The target is a Nudix hydrolase domain-containing protein from Streptomyces.

Target sequence: MAVPPERPAEDGDAMREDRRPGRAGAAPPTRTSHLVGGHLYAERDGTVLLGLRGPAVAFGAEEWHVPAGHVEQESARACVVREAGEETGLVVAEEDLTLVHTVHLLQAPGAVPRVQLFFRAVRWRGEPRLLEPDRCTAWRWWPLHALPEATVPYTRAAIDGIARGRAYTELGWVHRPSGRGGRR

Starting binder sequence: QSLAEELIELFEKQRERKERGKADNDDFIYELEYILIKHGRPDLFPFVLEAYDEYDDDDIIRELRQQ

Computed backbone of the complex, before any changes:
């Protein structure tokens, strides 16, 4: 009973078509929503900006990540500009963002799948500050060849993909083995 | 603890965060996902998130308490 209050009542009624001729017992297929995440990839002199997530955050506690957040009612570039400002104080213009990688992510069975968009900033103003110190306890520029061991896994995969000139990575999706099992 | 009770607690927590200027929607989204998976209802995620985006927290809490 976590259906949103009031707004979708009429859709729910339409979905009870099992009482109608010709559609008895059938329900419309359930779609899976995917969330979009906007990520800032700021690179300078062979280093990338990473922040250490706080110990009490809901995701990635005590792991290193880029400035990032879920895309709300906004474009993905607007999201990255907003998150960069909120988390670091960096001023980035949307037109200075170039999409450089996408991670299609499933973090665990039953989790909401995510399309994680990584934008390179070709320029910005300012230096990173700890504007949300209970959520991020440090900002550091890490050598691209020596990222911290505790880097958020999908963030590491994206940075590695960018370094290899790849545009896309899938992470966390289960693939059926092909092979000699006699099936396939 | 029932799904409704956990959702009420989540929305109350987020309301308090907003009142203090400390709300982070990313935290809310991850916390919601965790609750729904724990109760075997990940299918509800888009509906609860849409309600969060469209309605006041107080209205959502009131509806949940009537369950």
């Amino acid at each position: 009973m976590a259906v949103p209050p009031e707004r979708p009542a009429e859709d729910g009624d339409a979905m009870r078509e099992d009482r109608r001729p010709g559609r008895a017992g059938a329900a419309p297929p359930t779609r899976t929503s995917h969330l979009v995440g906007g990520h800032l990839y700021a690179e300078r002199d062979g280093t990338v900006l990473l922040g250490l997530r706080g110990p009490a955050v809901a995701f990635g506690a005590e792991e290193w990540h880029v400035p990032a957040g879920h895309v709300e009612q906004e474009s993905a570039r607007a999201c990255v500009v907003r998150e960069a400002g909120e988390e670091t104080g960096l001023v980035v213009a949307e037109e200075d963002l170039t999409l450089v990688h996408t991670v299609h992510l499933l973090q665990a069975p039953g989790a909401v799948p995510r399309v994680q968009l990584f934008f390179r900033a070709v320029r910005w103003r300012g230096e990173p500050r700890l504007l949300e110190p209970d959520r991020c306890t440090a900002w550091r520029w890490w050598p691209l060849h020596a990222l911290p061991e505790a880097t958020v896994p999908y963030t590491r995969a994206a940075i590695d993909g960018i370094a290899r000139g790849r545009a896309y990575t899938e992470l966390g999706w289960v693939h059926r083995p092909s092979g000699r099992g006699g099936r396939r | 603890q029932s799904l409704a009770e956990e959702l009420i607690e989540l929305f109350e927590k987020q309301r308090e965060r907003k009142e203090r200027g400390k709300a982070d929607n990313d935290d809310f989204i991850y916390e919601l996902e965790y609750i729904l998976i724990k109760h075997g209802r990940p299918d509800l995620f888009p509906f609860v998130l849409e309600a969060y985006d469209e309605y006041d927290d107080d209205d959502i809490i009131r509806e949940l308490r009537q369950q």

All structures and outcomes here come from computation, and none from measurement.

Trial 1 makes D26H, F45I, E54Y and Y55W in the starting design, our first baseline. Binder Asp26 packs against target Gly69 and hydrogen-bonds to His70, including its backbone. Binder Phe45 rests on target Leu35 and Val112, while Glu54 and Tyr55 have no lasting partner. Note: these changes are expected to weaken the complex greatly. The variant has no reliable pose, so its contacts cannot be read. Disturbing both a polar anchor and a hydrophobic one may be responsible.

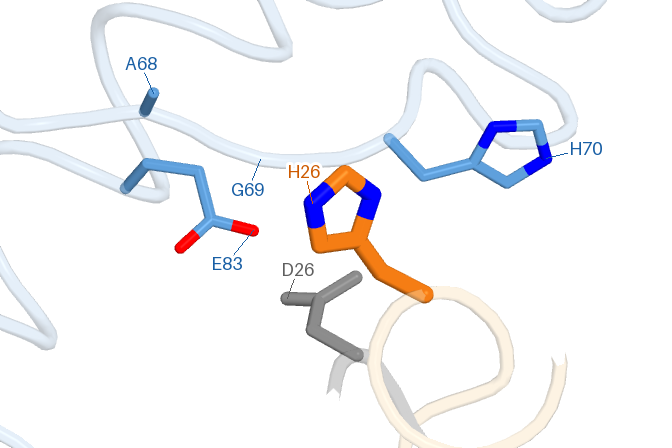
D26H near target Gly69, His70 and Glu83, with the old side chain in gray, the new in orange and target residues in blue. The close-ups each come from a single predicted structure, whose polar contacts are dashed; some don't hold up in repeat predictions, and the text doesn't count them.

Trial 2 tries D27W, Y30F, E33V and F47L. Binder Asp27 forms a salt bridge with target Arg135, and Tyr30 lies against the target's Phe59, His70 and Arg114. Binder Glu33 pairs with that Arg114 and hydrogen-bonds to the Val112 backbone; Phe47 has no steady contact. This variant is predicted to bind much worse. Again no placement is trustworthy. Tryptophan and valine cannot form salt bridges, a plausible cause, though no change is tested alone.

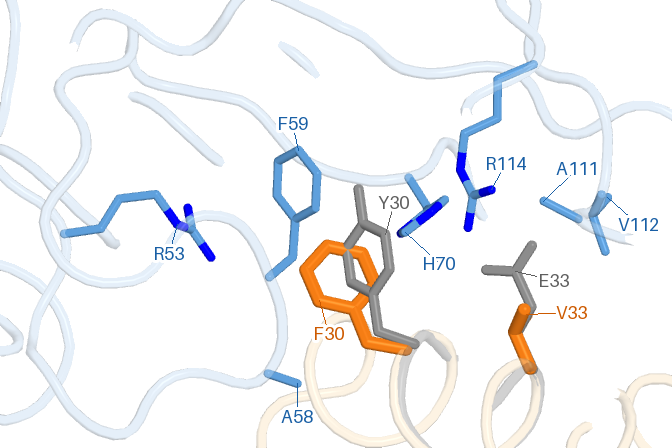
Y30F and E33V, laid onto the baseline pose, near target Phe59, His70, Val112 and Arg114.

Trial 3 introduces E54Q, Y55Q and E63I, at binder positions with no consistent target contact. With these in place, predicted binding is about the same as for the baseline. The binder shifts, but the new side chains find no partners either, which likely explains the indifference. The baseline stays.

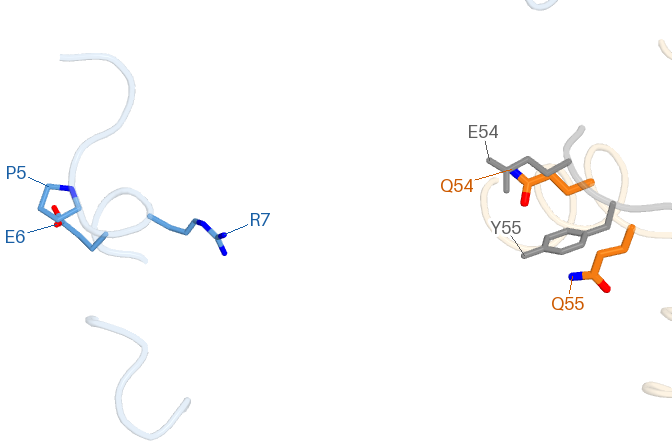
Y55Q and E54Q, shown with target Pro5, Glu6 and Arg7.

Trial 4 combines D27N and Y34N in the binder's second helix. Asp27 is paired with target Arg135, and Tyr34 has no steady contact. For this pair, predicted binding is much higher, and it becomes the baseline. In a shifted pose, both asparagines hydrogen-bond to the backbone of target Ala58, and binder Glu31 packs on that residue. Asn27 still touches Arg135, without the salt bridge. An amide can donate a hydrogen bond to an exposed backbone carbonyl, which an ionized aspartate cannot, so the pair may secure this target loop better.

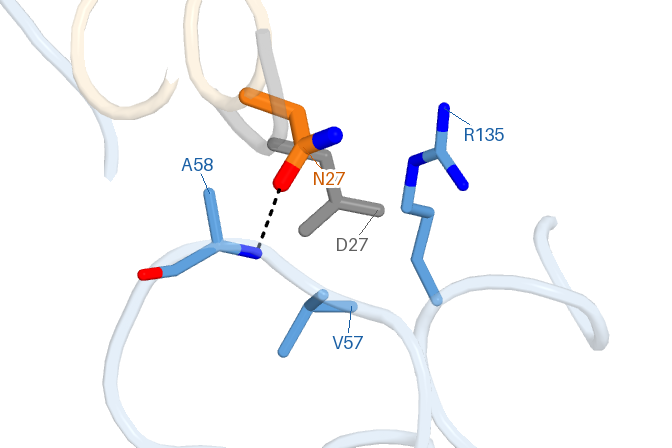
D27N beside target Val57, Ala58 and Arg135.

Trial 5 makes F11L and R17D in the first helix. Binder Phe11 has no regular partner, and Arg17 sits near the like charge of target Arg135. Note: the complex is expected to be weaker. Neither new residue contacts the target steadily. Binder Lys22 gains a backbone hydrogen bond to Arg135, while Asn27 loses its packing there. Relieving a repulsion ought to help, so the contacts do not explain this result well.

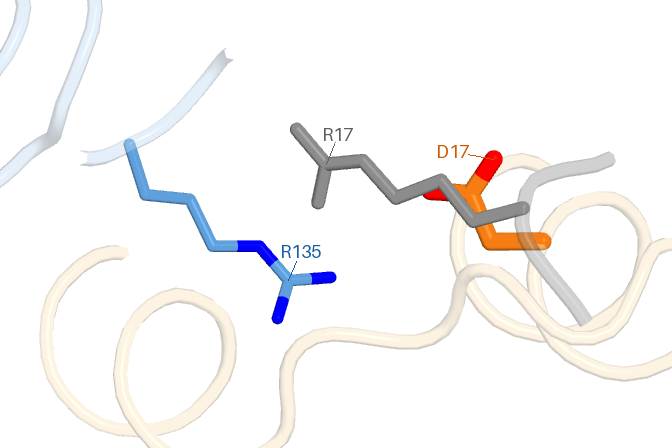
R17D, shown with target Arg135.

Trial 6 tests D24E and I37L. Binder Asp24, in a loop, forms a salt bridge with target Arg135, and Ile37 rests on target Ala111. The variant is predicted to bind worse. Glu24 keeps the bridge but approaches target Asp134, while Leu37 covers target Gly110 as well as Ala111. The longer acid may be paying for its reach toward another negative charge.

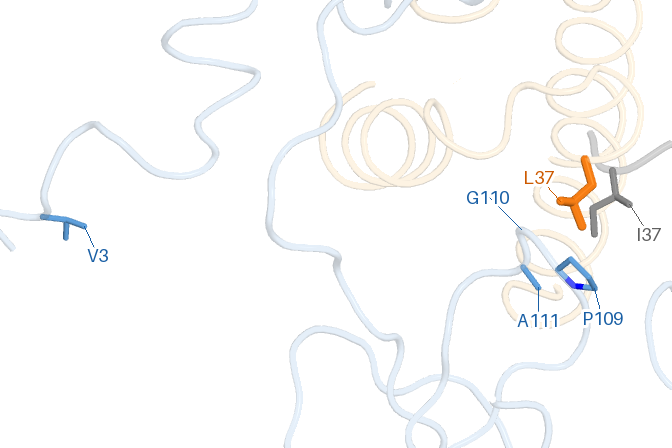
I37L near target Pro109, Gly110 and Ala111.

Trial 7 brings Y30Q, F47M, E50Q and L64Y. Of the old binder residues, only Tyr30 is engaged, against target Ala58, Phe59, His70 and Arg114. With these changes, modelled binding is weaker than for the baseline. Gln30 keeps Ala58 and Phe59 but loses His70 and Arg114. Binder Met47 and Tyr64 pick up target Pro4 and Val3, respectively, and Gln50 stays free. These contacts near the target's N-terminus apparently cannot replace a broad ring in the middle of the site.

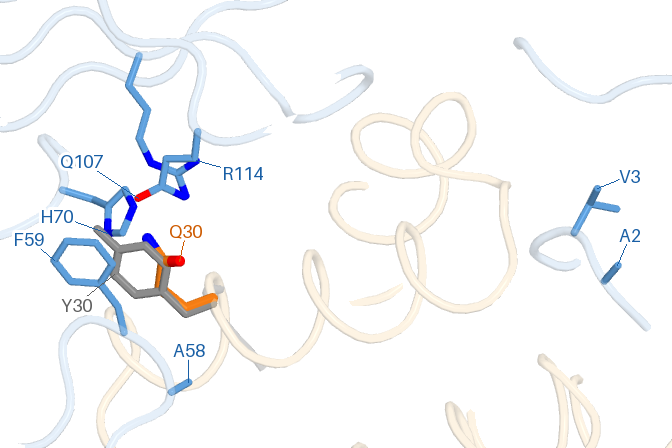
Y30Q among target Ala58, Phe59, His70 and Arg114.

Trial 8 makes E31I, L44A and F45L. Binder Glu31 touches target Ala58, Phe45 covers target Leu35 and Val112, and Leu44 has no steady contact. For this set, predicted binding is far lower, and no dependable pose emerges. As in trial 1, an aliphatic residue replaces Phe45, suggesting that this hydrophobic patch needs the larger ring. Shrinking Leu44 could also loosen the binder's own fold.

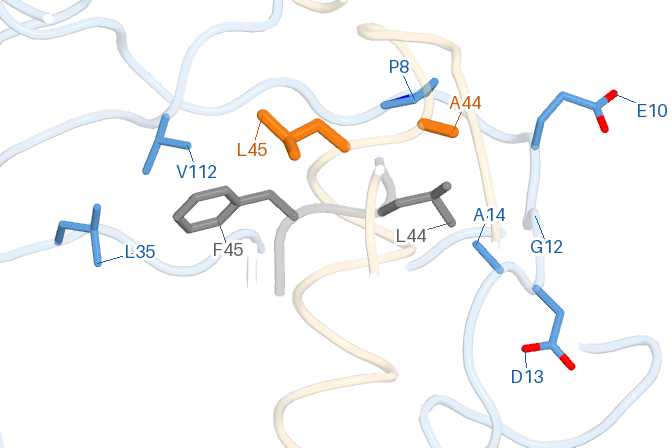
F45L and L44A, laid onto the baseline pose, with target Leu35 and Val112.

Trial 9 tries P42M, A51S and L64V. Binder Pro42 sits against target Gly110; the other two have no lasting contact. Note: these changes are expected to weaken the complex severely. The variant cannot be placed with confidence. Methionine may be too long for this close approach to the target backbone, or the other changes may disturb the binder's helices.

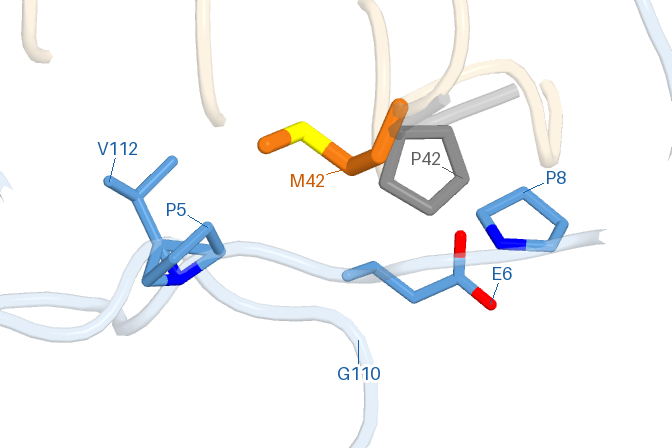
P42M, laid onto the baseline pose, near target Gly110 and Val112.

Trial 10 introduces N25R, P42T, P46D and E54R. Binder Asn25 only grazes target Glu72, Pro42 rests on target Gly110, and Pro46 and Glu54 have no steady partners. This variant is predicted to bind better, and it is the new baseline. Arg25 packs on Glu72, and Thr42 hydrogen-bonds to the Gly110 backbone. Asp46 forms a salt bridge with target Arg31 and hydrogen-bonds to target Ser33, including its backbone; Arg54 remains free. Proline has no polar side-chain group, so the new bonds from the third helix are a likely source of the gain.

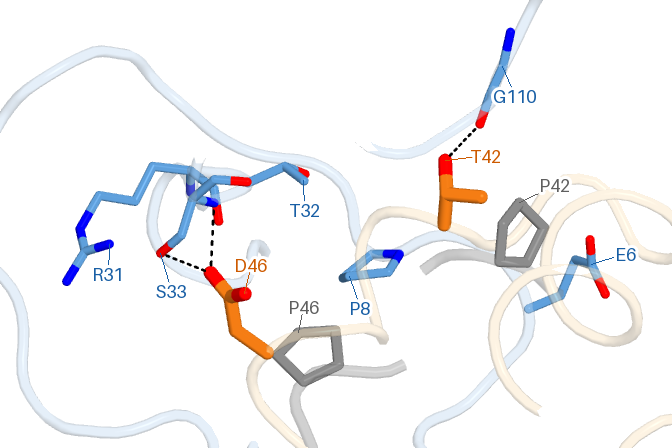
P46D and P42T with target Arg31, Thr32, Ser33 and Gly110.

Trial 11 makes D26S, T42P, E63M and Q67R. Binder Asp26 packs on target Gly69 and bonds to His70, close to the acidic Glu83 and Glu87. Binder Thr42 bonds to target Gly110, while Glu63 and Gln67 are unengaged. With these in place, predicted binding is much weaker than for the baseline. Ser26 keeps the His70 bonds but leaves Gly69, Pro42 merely packs on Gly110, and the other two stay free. Removing an acid from acidic surroundings evidently does not offset the lost packing and hydrogen bonding.

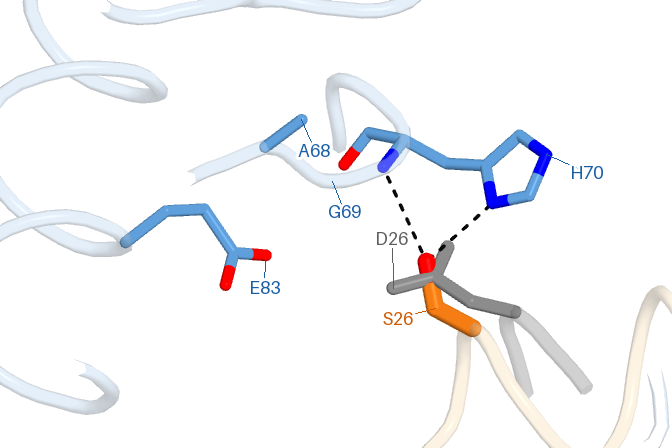
D26S near target Gly69, His70 and Glu83.

Trial 12 tests D26H, T42N, D43Q and Q67Y. Binder Asp26 and Thr42 again start out bonded to target His70 and Gly110, Asp43 brushes target Thr32, and Gln67 is free. For this combination, computed binding is far lower. His26 packs on Gly69 and His70 without hydrogen bonds, and binder Asp46 loses its bond to the target's Ser33 backbone. Gln43 and Tyr67 have no steady contact. Since Asn42 still bonds to Gly110, suspicion falls mainly on position 26.

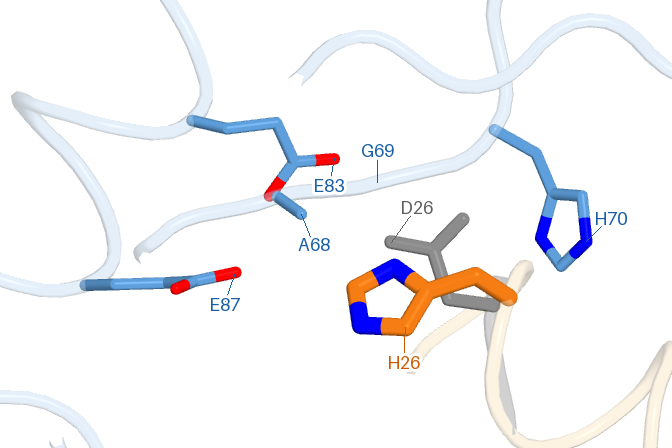
D26H with target Gly69, His70, Glu83 and Glu87.

Trial 13 brings K22E, E31D and E33H. The backbone of binder Lys22 bonds to target Arg135, and Glu31 touches target Ala58. Binder Glu33 packs on target Ala111 and Val112, bonds to the latter's backbone and pairs with Arg114. Note: the complex is expected to be much weaker. No credible pose results. As in trial 2, position 33 loses its negative charge, and with it, presumably, the salt bridge.

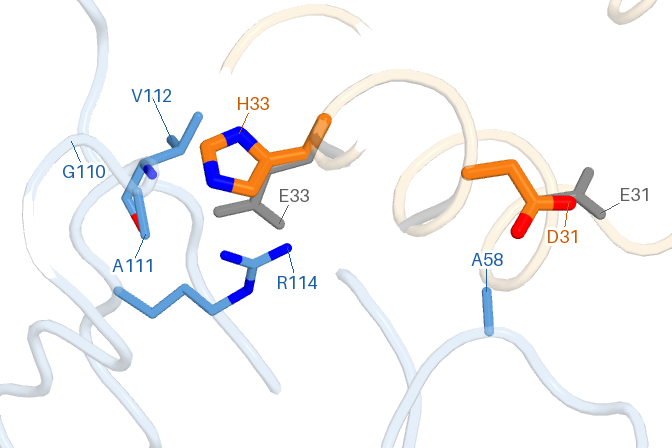
E33H and E31D, laid onto the baseline pose, near target Ala58, Val112 and Arg114.

Trial 14 makes N27V, Y30V and I60F. Binder Asn27 bonds to the backbone of target Ala58, Tyr30 spans target Ala58, Phe59, His70 and Arg114, and Ile60 has no steady contact. The variant is expected to bind far worse. Val27 only packs on target Arg135, Val30 falls short of His70 and Arg114, and Phe60 stays free. Binder Asn34 also loses its Ala58 bond. Valine seems to offer neither the polar group suited to position 27 nor the breadth suited to 30.

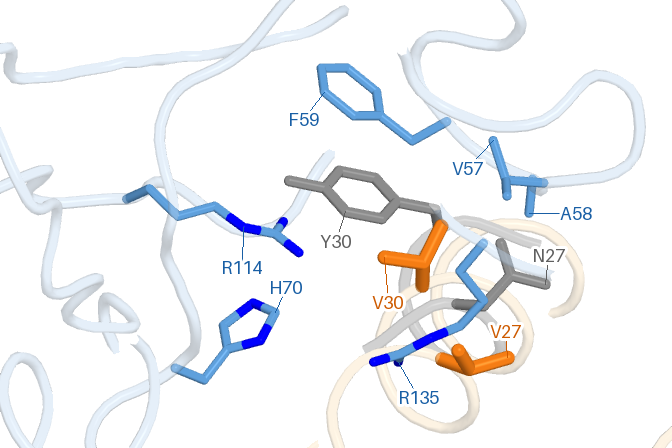
Y30V and N27V with target Ala58, Phe59, His70, Arg114 and Arg135.

Trial 15 tries I37L, V48A and E50N. Binder Ile37 lies on target Gly110 and Ala111, and the other two lack steady contacts. With these changes, predicted binding is stronger than for the baseline, which this variant replaces. Leu37 touches the same residues, Ala48 and Asn50 find no partners, and binder Asp46 loses its bond to the target's Ser33 backbone as the pose shifts. The contacts do not account for the gain. I37L also appears in trial 6, which makes D24E the likelier liability there, although the baselines differ.

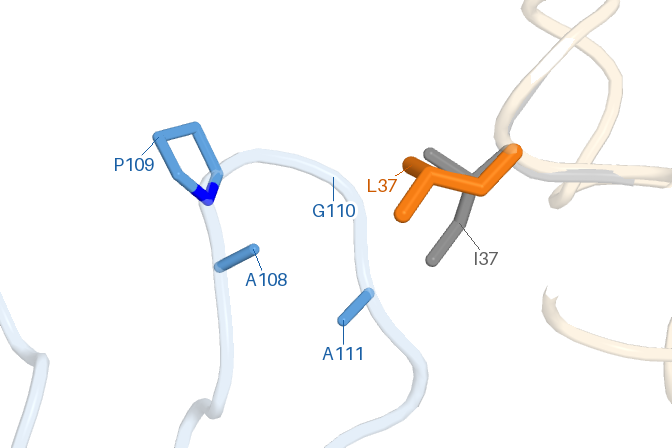
I37L beside target Ala108, Pro109, Gly110 and Ala111.

Trial 16 introduces D26Y, I29A, Y30D and F47L. Binder Asp26, Ile29 and Tyr30 all touch target His70, the first through hydrogen bonds, while Phe47 is unengaged. For this set, predicted binding is far lower. The variant has no reliable placement, plausibly because the binder's whole grip around His70 is altered at once.

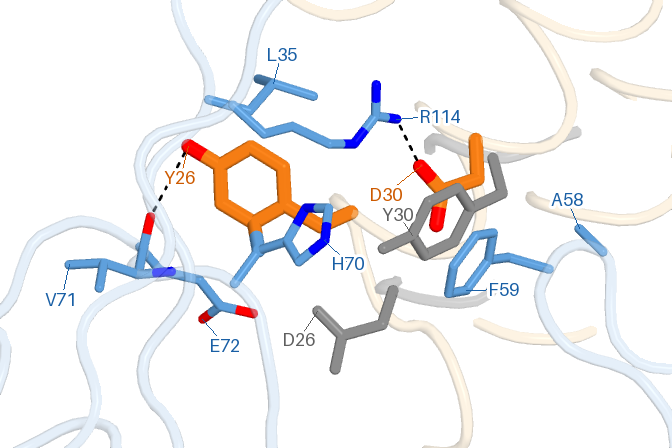
D26Y and Y30D near target Ala58, Phe59, His70 and Arg114.

Trial 17 makes N27D, L64V, Q66A and Q67R. Binder Asn27 bonds to the backbone of target Ala58, and the others have no steady contact. Note: these changes are expected to weaken the complex. Asp27 trades that bond for the original salt bridge with target Arg135, binder Asp24 ends up near the like charge of target Glu132, and the other new residues stay free. Together with trial 4, this suggests that the backbone bond is worth more here than the exposed ion pair.

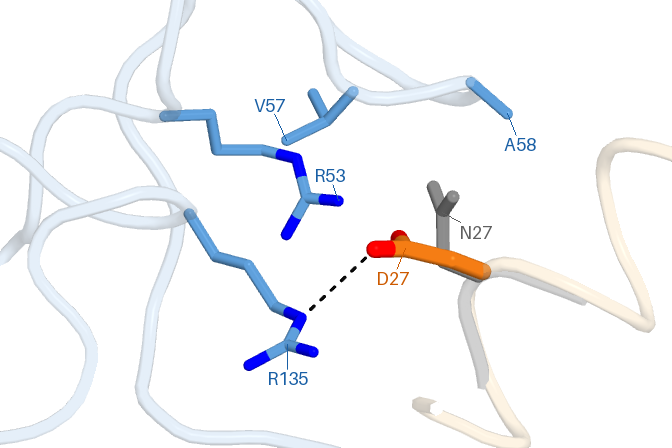
N27D with target Val57, Ala58 and Arg135.

The best design overall comes from trial 15 and carries N25R, D27N, Y34N, I37L, P42T, P46D, V48A, E50N and E54R. It has a confidently modelled interface and is predicted to bind far better than the start.

Final binder sequence: QSLAEELIELFEKQRERKERGKADRDNFIYELENILLKHGRTDLFDFALNAYDRYDDDDIIRELRQQ

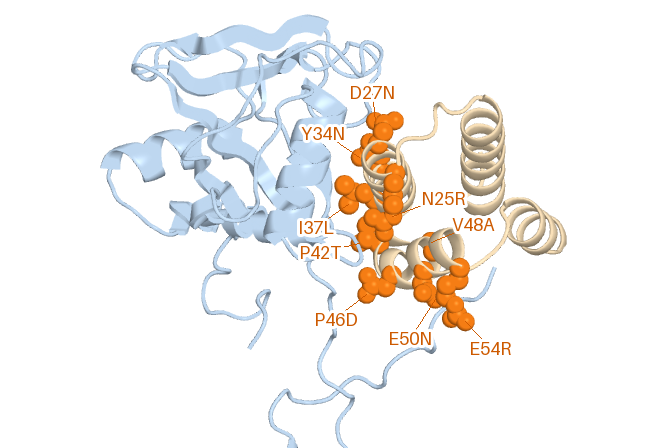
The final complex, with the target pale blue, the binder pale orange and side chains that differ from the start as orange spheres.

What does this target want? Because changes come in groups, each preference is an inference. The predictions favor a second helix with aspartate at 26 and isoleucine at 29 against target His70, a broad aromatic tyrosine at 30 reaching from Phe59 to Arg114, and glutamate at 33 pairing with that arginine. They favor amides at binder positions 27 and 34 for the target's Ala58 backbone, and an aliphatic residue at 37 over Gly110 and Ala111.

In the third helix, they favor threonine at 42 bonding to target Gly110, phenylalanine at 45 over target Leu35 and Val112, and aspartate at 46 beside target Ser33. At the edge, binder Asp24 and Lys22 complement target Arg135 and Asp134, and Arg25 rests on target Glu72.

The predictions argue against replacing binder Asp26 despite its acidic neighbors, shrinking Tyr30 or Phe45, removing the charge at 33, lengthening the acid at 24, or giving up the backbone hydrogen bond at 27 for a salt bridge.